# Side-chain edits in a minibinder against FtsE

The target is the bacterial cell division ATP-binding protein FtsE.

Target sequence: MRHRPRGQHIIRFEGVGLRYGLGPEVLQDVDFALPAGSFHFLTGASGAGKSSLLRLMYLGLRPSRGRVTLFDKDIALTRRYELPALRRRIGVVFQDFRLLDHLSTLDNVALPLRVRGVKESEVQKHVPELLSWVGLADQMHSKPPTLSGGQKQRVAIARAVIGRPDLLLADEPTGNVDDHIAMRLLHLFEELNKLGTTVVIATHNQFLVDRFSQHSRLHIERGTVVEPEDEA

Starting minibinder: MTRKEAVEQLVLIFLDGDPKQKKKWEKILKNGIVEEAREYFEYLGIDLTDKELKKLLKEMKKVYDKKIKKIKK

The two are predicted to dock like this:
């Protein structure tokens, strides 16, 4: 089991800018660092740059300028064939779930292990244990079309963490569920964070941010990361 | 389930989608196109090394070739 040193930064952005093609910069001079094992909300209005920032964090884009350091590696110095090993340490949860509808819950969550060639004895041991832990023991053989939005998101979270990532990124993970279910999903993210996973949740749901106000915030406005508001 | 059965499931998943997805995966398996397979898994948030992808595609092609033989009239 890999230890996650406390106090070290898992991500650093230094003077980061991003533009798509020849368009205007959608991110401008972005500077921040996230400690390993931390929990952050990424907040901001629609169109402020949240999705672009997340894509840089999960290595879906390279910055147009500046420096991104992830897992102590400067991404500009990282060769393309090395990126999959880095991305494997990042779990991503999407608002639209991205589950395969003709696979059971168990088979959706097992997929990362199976495509990597993990022994079936290990798959059959660990996947049901994780599914029980996330509250899906009774739905292991159900398929996504029969699941509620909250259940679908728990399947997606389980799939994202079965490989034991160091960093978990969630893009509007409560966008398709009501506030009561959203709070239960946030508690699941908190439990994952307590186990040592660094968590970043991009959301515009101010009710959740206010209810979980003990967690740090990265706020983005017009493509820049601004000082978080004073904590209460 | 055995590894062979797990790979059989993977082939069914990728080839039982709409006809466009089936054609894409048949091309990937026939030609061993690592980067297109990588793109598919990356969309799902699943990252594989070149070595893992090549091994997987080889296993899937074996299963696919047997399946096509069985379907033959």
């Amino acid at each position: 089991m890999r230890h996650r040193p406390r106090g070290q930064h898992i991500i650093r952005f230094e003077g980061v800018g991003l533009r798509y093609g020849l368009g205007p910069e959608v991110l401008q001079d972005v500077d921040f660092a996230l400690p390993a094992g931390s929990f952050h909300f990424l907040t901001g209005a629609s169109g402020a740059g949240k999705s672009s920032l997340l894509r840089l964090m999960y290595l879906g884009l390279r910055p147009s300028r500046g420096r991104v350091t992830l897992f102590d590696k400067d991404i500009a110095l990282t060769r393309r064939y090395e990126l999959p090993a880095l991305r494997r340490r990042i779990g991503v949860v999407f608002q639209d779930f991205r589950l395969l509808d003709h696979l059971s819950t168990l088979d959706n969550v097992a997929l990362p292990l199976r495509v990597r060639g993990v022994k079936e004895s290990e798959v059959q041991k660990h996947v049901p244990e994780l599914l029980s832990w996330v509250g899906l023991a009774d739905q292991m053989h159900s398929k996504p079309p029969t699941l509620s939005g909250g259940q679908k998101q728990r399947v997606a979270i389980a799939r994202a963490v079965i490989g034991r990532p160091d960093l978990l990124l969630a893009d509007e993970p409560t966008g398709n569920v009501d506030d009561h279910i959203a709070m239960r999903l946030l508690h699941l993210f908190e439990e994952l964070n307590k186990l040592g996973t660094t968590v970043v949740i991009a959301t515009h749901n101010q009710f959740l941010v206010d209810r979980f106000s003990q967690h740090s915030r990265l706020h983005i406005e017009r493509g820049t990361v601004v000082e978080p508001e004073d904590e209460a | 389930m055995t590894r062979k059965e797990a790979v059989e499931q993977l082939v069914l998943i990728f080839l039982d989608g709409d006809p466009k997805q089936k054609k894409k995966w048949e091309k990937i398996l026939k030609n061993g196109i690592v980067e297109e397979a990588r793109e598919y898994f990356e969309y799902l948030g699943i990252d594989l090394t070149d070595k893992e992808l090549k091994k997987l595609l080889k296993e899937m092609k074996k299963v696919y070739d047997k399946k096509i033989k069985k379907i033959k009239k």

All structures and binding effects described here are computed, not measured.

## Step 1. Q21->M

The edit Q21->M, in helix 2, is predicted to weaken binding. Methionine reaches target H102, whereas glutamine has no stable partner. Elsewhere, binder L44 loses its backbone hydrogen bond to target R159, which may help offset that gain. The starting design remains the running best.

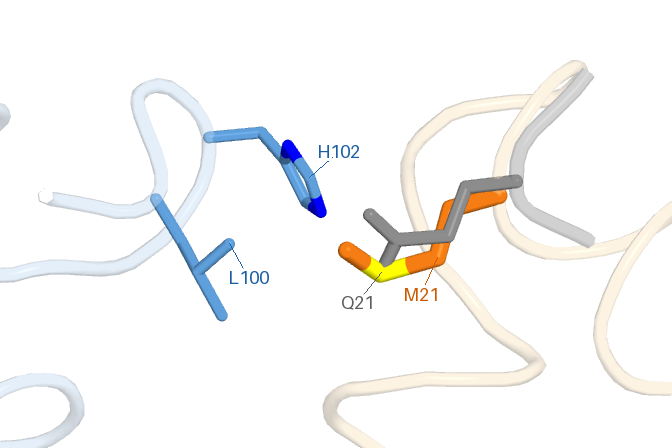
Q21->M near target L100 and H102, with the old binder overlaid on the new pose (old side chain gray, new orange, target residues blue). The close-ups each come from a single predicted structure, whose polar contacts are dashed; the description keeps to bonds found in a majority of the models.

## Step 2. R3->K + Y43->F + L56->M

The calculation disfavors R3->K + Y43->F + L56->M, and the edits are dropped. Binder positions 43 and 56 keep their contacts with target R98 and V115, respectively. In helix 1, arginine hydrogen-bonds to the backbone of target R114, while lysine only grazes target G117. That loss is a plausible cause, though it is not isolated.

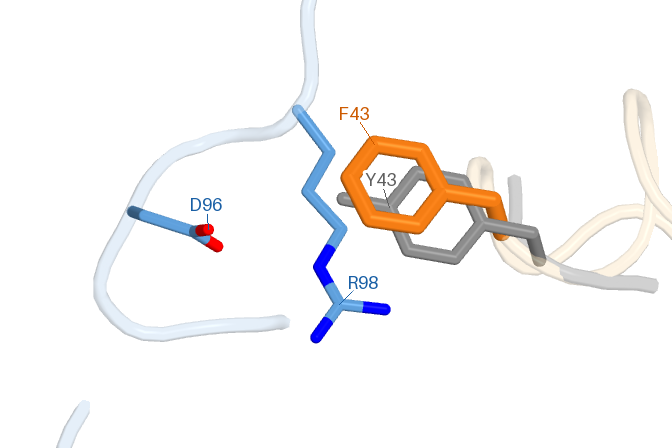
Y43->F beside target D96 and R98.

## Step 3. D47->F

Predicted affinity rises with D47->F. In this binder loop, aspartate lies against target P84 and R87 and makes a backbone hydrogen bond to target R116. Phenylalanine instead settles among target Y58, R87 and V92, suggesting a partly nonpolar patch that an aromatic ring covers better than a carboxylate. This variant becomes the running best.

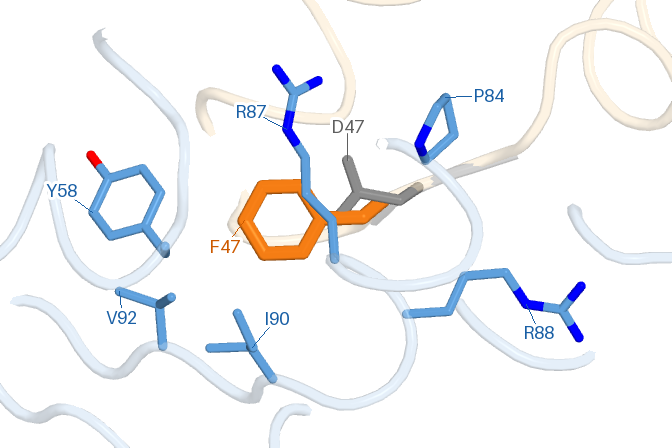
D47->F among target Y58, P84, R87 and V92.

## Step 4. Q9->K + I13->M + L48->V

Together, Q9->K + I13->M + L48->V are expected to help, and all are carried forward. In helix 1, lysine replaces a hydrogen bond to target D107 with a salt bridge, and methionine retains isoleucine's contacts with target L100 and L103. The smaller loop valine touches target V115 but no longer R116. Charge pairing may contribute, but no single edit can be credited.

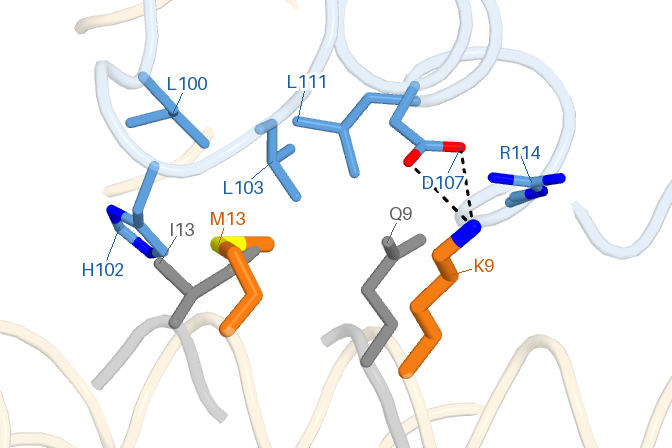
I13->M and Q9->K near target L100, L103 and D107.

## Step 5. E52->Q

E52->Q leaves predicted affinity essentially unchanged and is not adopted. This helix 4 position gives up its salt bridge with target R88, stays against target R116 and gains a hydrogen bond to that residue's backbone. Either the new bond compensates or the salt bridge contributes little.

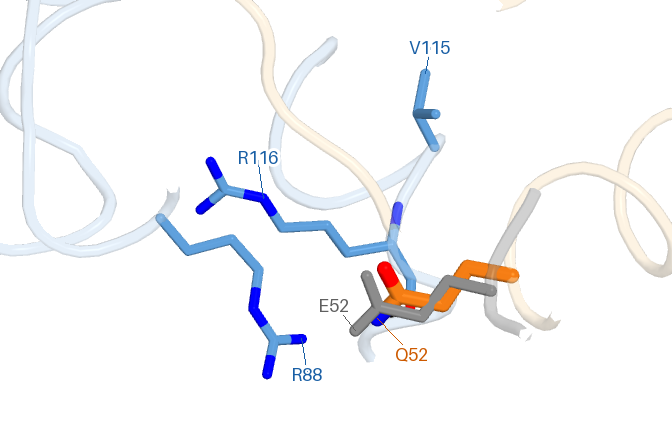
E52->Q beside target R88, V115 and R116.

## Step 6. F41->W + L44->E + G45->I

With F41->W + L44->E + G45->I, predicted affinity falls sharply. The binder adopts a different pose, in which tryptophan loses phenylalanine's contact with target V115. Position 44 leaves target R98, L100 and R159 for a salt bridge with target R87, while isoleucine takes over the contact with target L100. Added bulk and charge around the end of helix 3 probably disrupt the original fit. The running best stands.

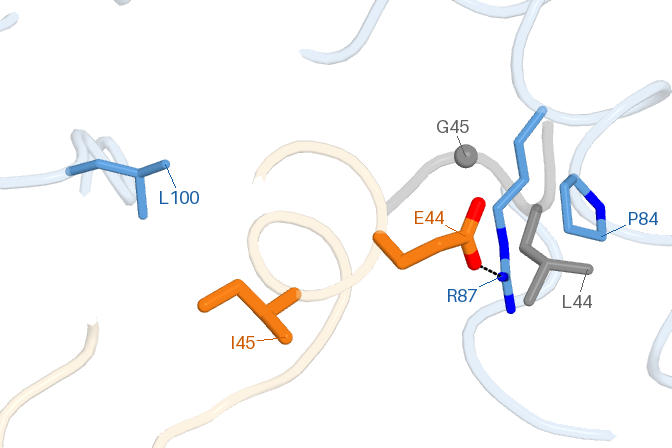
L44->E and G45->I near target P84, R87 and L100, with the old binder overlaid on the new pose.

## Step 7. A6->S + M13->L

The A6->S + M13->L variant is predicted to bind more tightly and becomes the running best. Where alanine rests against target R114 and E120, serine hydrogen-bonds to the backbone of target V118 and E120 and to the E120 side chain. Leucine keeps target L103, exchanges target L100 for D107, and bonds through its backbone to target H102. Binder M1 also gains hydrogen bonds to target S121. The small hydroxyl plausibly anchors the start of helix 1, although the two edits are not separated.

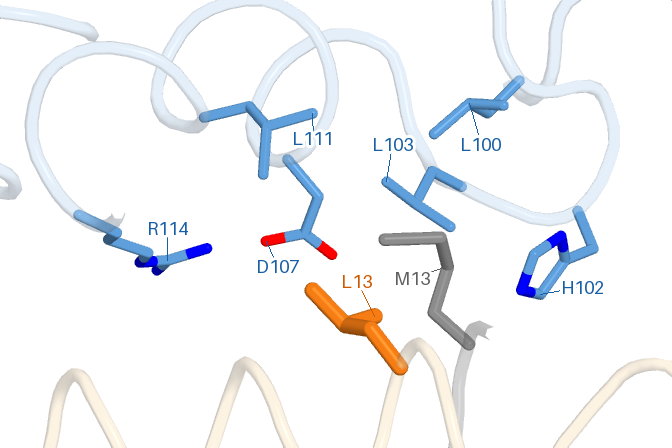
M13->L near target L100, H102, L103 and D107.

## Step 8. K9->D + F47->Q

K9->D + F47->Q is far inferior by the score and is discarded. In the running best, lysine now lies against target E120 and the like-charged R114; aspartate holds neither. Glutamine keeps target R87 and gains a backbone hydrogen bond to target R116, but gives up the ring's contacts with target Y58 and V92. Binder M1 also detaches from target S121, so losses in both regions may matter.

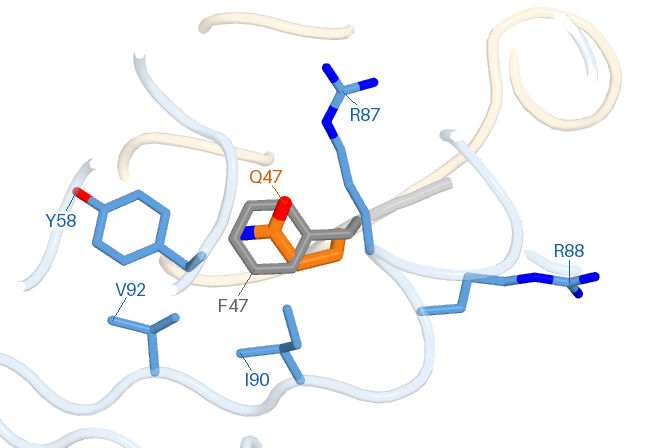
F47->Q among target Y58, R87 and V92.

## Step 9. K9->Q + E42->D + E52->K

The combination K9->Q + E42->D + E52->K is expected to hurt. Glutamine still touches target R114 but loses target E120. Aspartate preserves the salt bridge with target R87, while lysine at position 52 trades the one with target R88 for a hydrogen bond to the backbone of target R116. A similar trade is neutral in step 5, so the lost bridge alone is an unlikely explanation. None of these edits is kept.

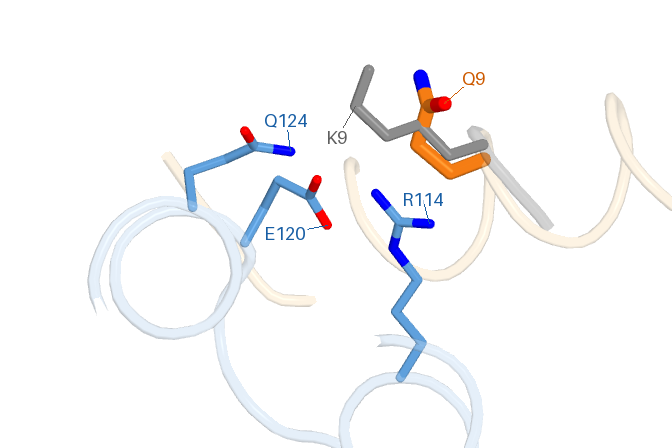
K9->Q near target R114, E120 and Q124.

## Step 10. E42->R + V48->F

Weaker binding is predicted for E42->R + V48->F, leaving the running best in place. Phenylalanine adds target P112 to valine's contacts with target V115 and R116. In helix 3, however, arginine places a positive charge beside target R87, formerly glutamate's salt-bridge partner. Repulsion may outweigh the extra packing.

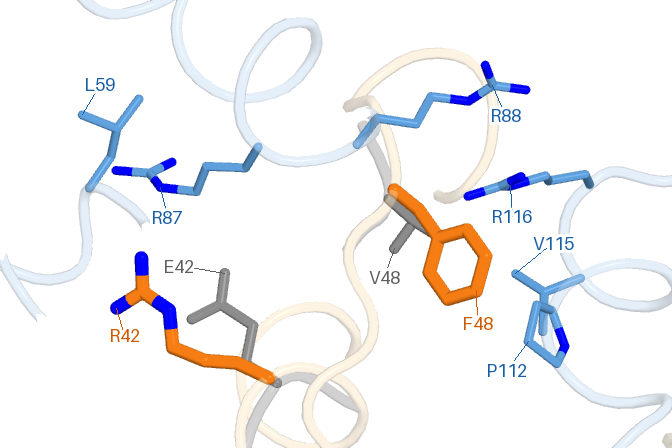
V48->F and E42->R near target R87, P112, V115 and R116.

## Step 11. R3->Q + L13->V

R3->Q + L13->V is strongly disfavored by the calculation and is set aside. Arginine hydrogen-bonds to the backbone of target R114 and V118, whereas glutamine bonds to that of target G117. The shorter valine keeps target H102 and L103 but loses D107. A guanidinium group may bridge this stretch of target backbone better, and valine's low helix propensity could add to the cost.

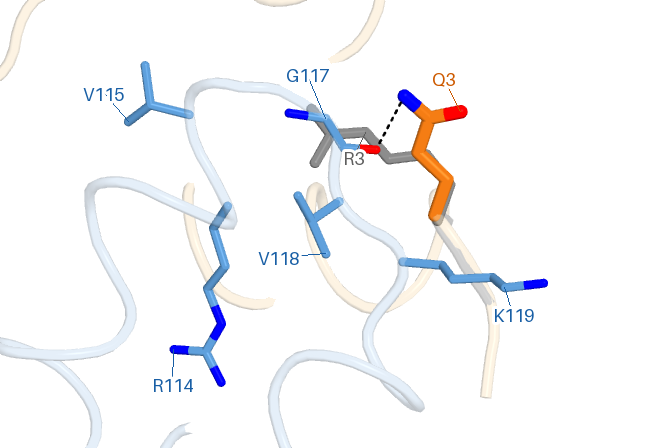
R3->Q beside target R114, G117, V118 and K119.

## Step 12. L44->K

Predicted affinity falls with L44->K, so leucine stays. Lysine retains the contact with target L100 and the backbone hydrogen bond to target R159, but loses contact with target R98. A positive charge near these arginines probably suits the site less than a neutral, nonpolar group.

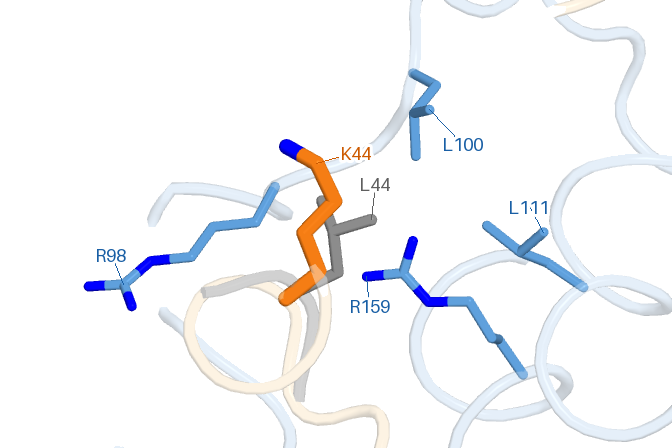
L44->K among target R98, L100, L111 and R159.

## Step 13. F47->D

The reversion F47->D is inferior by the score. Aspartate stays against target R87 and recovers the backbone hydrogen bond to target R116, but loses target Y58 and V92. This mirrors step 3 and supports the inference that covering the nonpolar patch is worth more than that bond. Phenylalanine is retained.

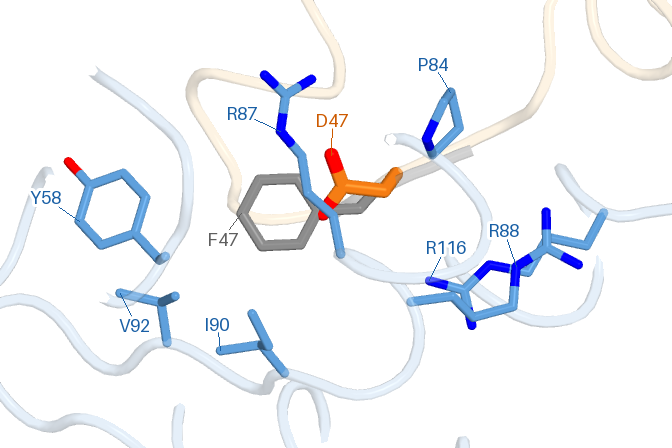
F47->D near target Y58, R87, V92 and R116.

## Step 14. G17->T + Q21->H + G45->I

The calculation strongly disfavors G17->T + Q21->H + G45->I, and the running best is unchanged. Beforehand, binder G17 has no stable partner, binder Q21 touches target H102, and binder G45 grazes target F94. The variant cannot be placed reliably, so contacts do not explain the result. Both glycines lie in loops and may permit backbone angles that branched residues resist.

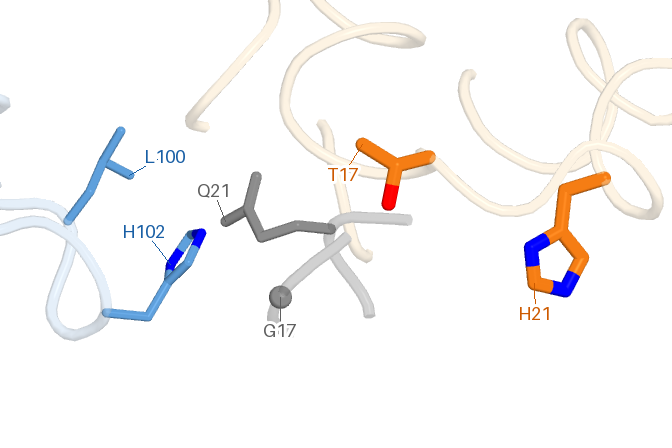
Q21->H and G17->T near target L100 and H102, with the variant overlaid on the earlier design's pose.

## Step 15. S6->W + K9->D + Y40->V

S6->W + K9->D + Y40->V is predicted to bind much more weakly and is not carried forward. Tryptophan leans on target R114 and V115 without serine's hydrogen bonds. Aspartate loses target R114 and E120, and valine in helix 3 loses tyrosine's contact with target L100. Binder M1 also gives up its bonds to target S121. Any of these losses could contribute.

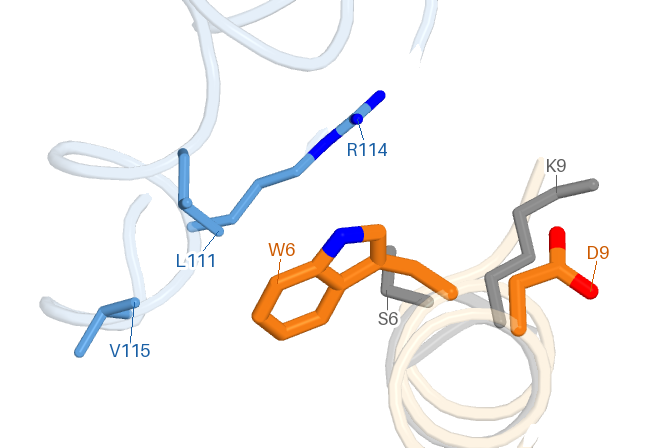
S6->W and K9->D near target L111, R114 and V115, with the old binder overlaid on the new pose.

## Step 16. K9->L + D18->N + Q21->S

A large fall in predicted affinity follows K9->L + D18->N + Q21->S. Leucine only brushes target R114 and loses target E120. Asparagine preserves the loop's contact with target H102, which the shorter serine scarcely reaches. Binder M1 again loses its bonds to target S121, suggesting a loosened N terminus. The edits are dropped.

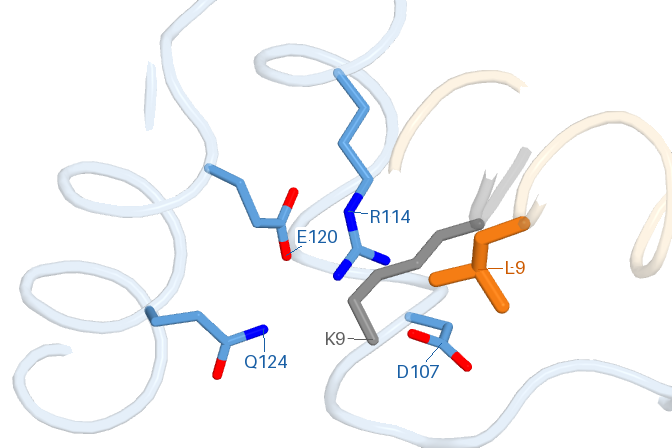
K9->L near target D107, R114, E120 and Q124.

## Step 17. S6->L

On its own, S6->L is expected to hurt greatly. Leucine lies against target L111 and R114, replacing serine's hydrogen bonds to target V118 and E120. Binder M1 shifts from target E120 and S121 toward target D107 and R114. The site appears to need a small side chain, although added bulk and lost hydrogen bonding cannot be told apart. Serine stays.

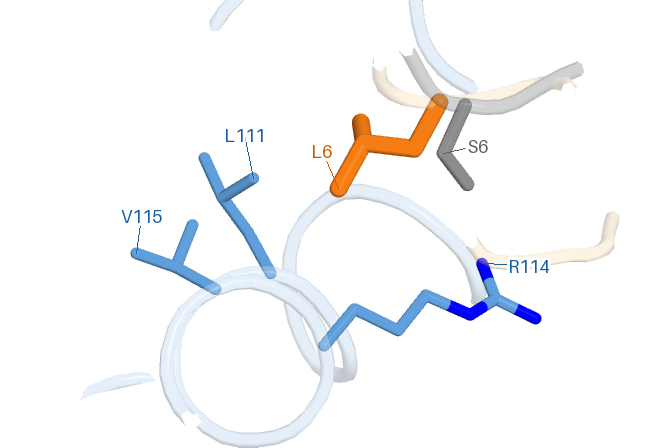
S6->L near target L111, R114 and V115, with the old binder overlaid on the new pose.

## Final design and target preferences

The overall best is the step 7 design, which carries A6->S + Q9->K + I13->L + D47->F + L48->V and is predicted to bind far more tightly than the start.

Final sequence: MTRKESVEKLVLLFLDGDPKQKKKWEKILKNGIVEEAREYFEYLGIFVTDKELKKLLKEMKKVYDKKIKKIKK

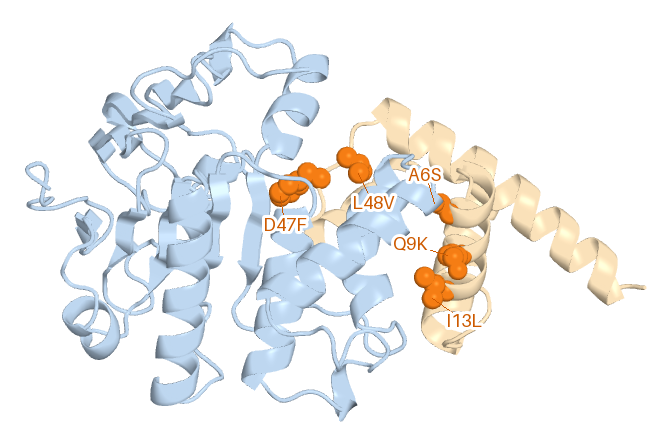
The final complex, with the target pale blue, the binder pale orange and side chains that differ from the start as orange spheres.

Single edits give the clearest guidance. The predictions favor an aromatic ring at binder position 47, against target Y58, R87 and V92. They also favor a small hydrogen-bonding serine at position 6, beside target V118 and E120, and a nonpolar leucine at position 44, against target R98 and L100.

Combined edits suggest, less firmly, arginine at binder position 3 for target backbone bonds, lysine at 9 near target E120, leucine at 13 against target L103, and an acid at 42 facing target R87. Binder F14, F41, I46, V48 and L56 cover the nonpolar surface around target L111, P112 and V115, while the salt bridge from binder E52 appears replaceable.

The predictions argue against bulk at binder position 6, charge at 44, polar side chains at 47 and methionine at 21. More tentatively, they disfavor a positive charge at 42 and branched replacements for the loop glycines at 17 and 45.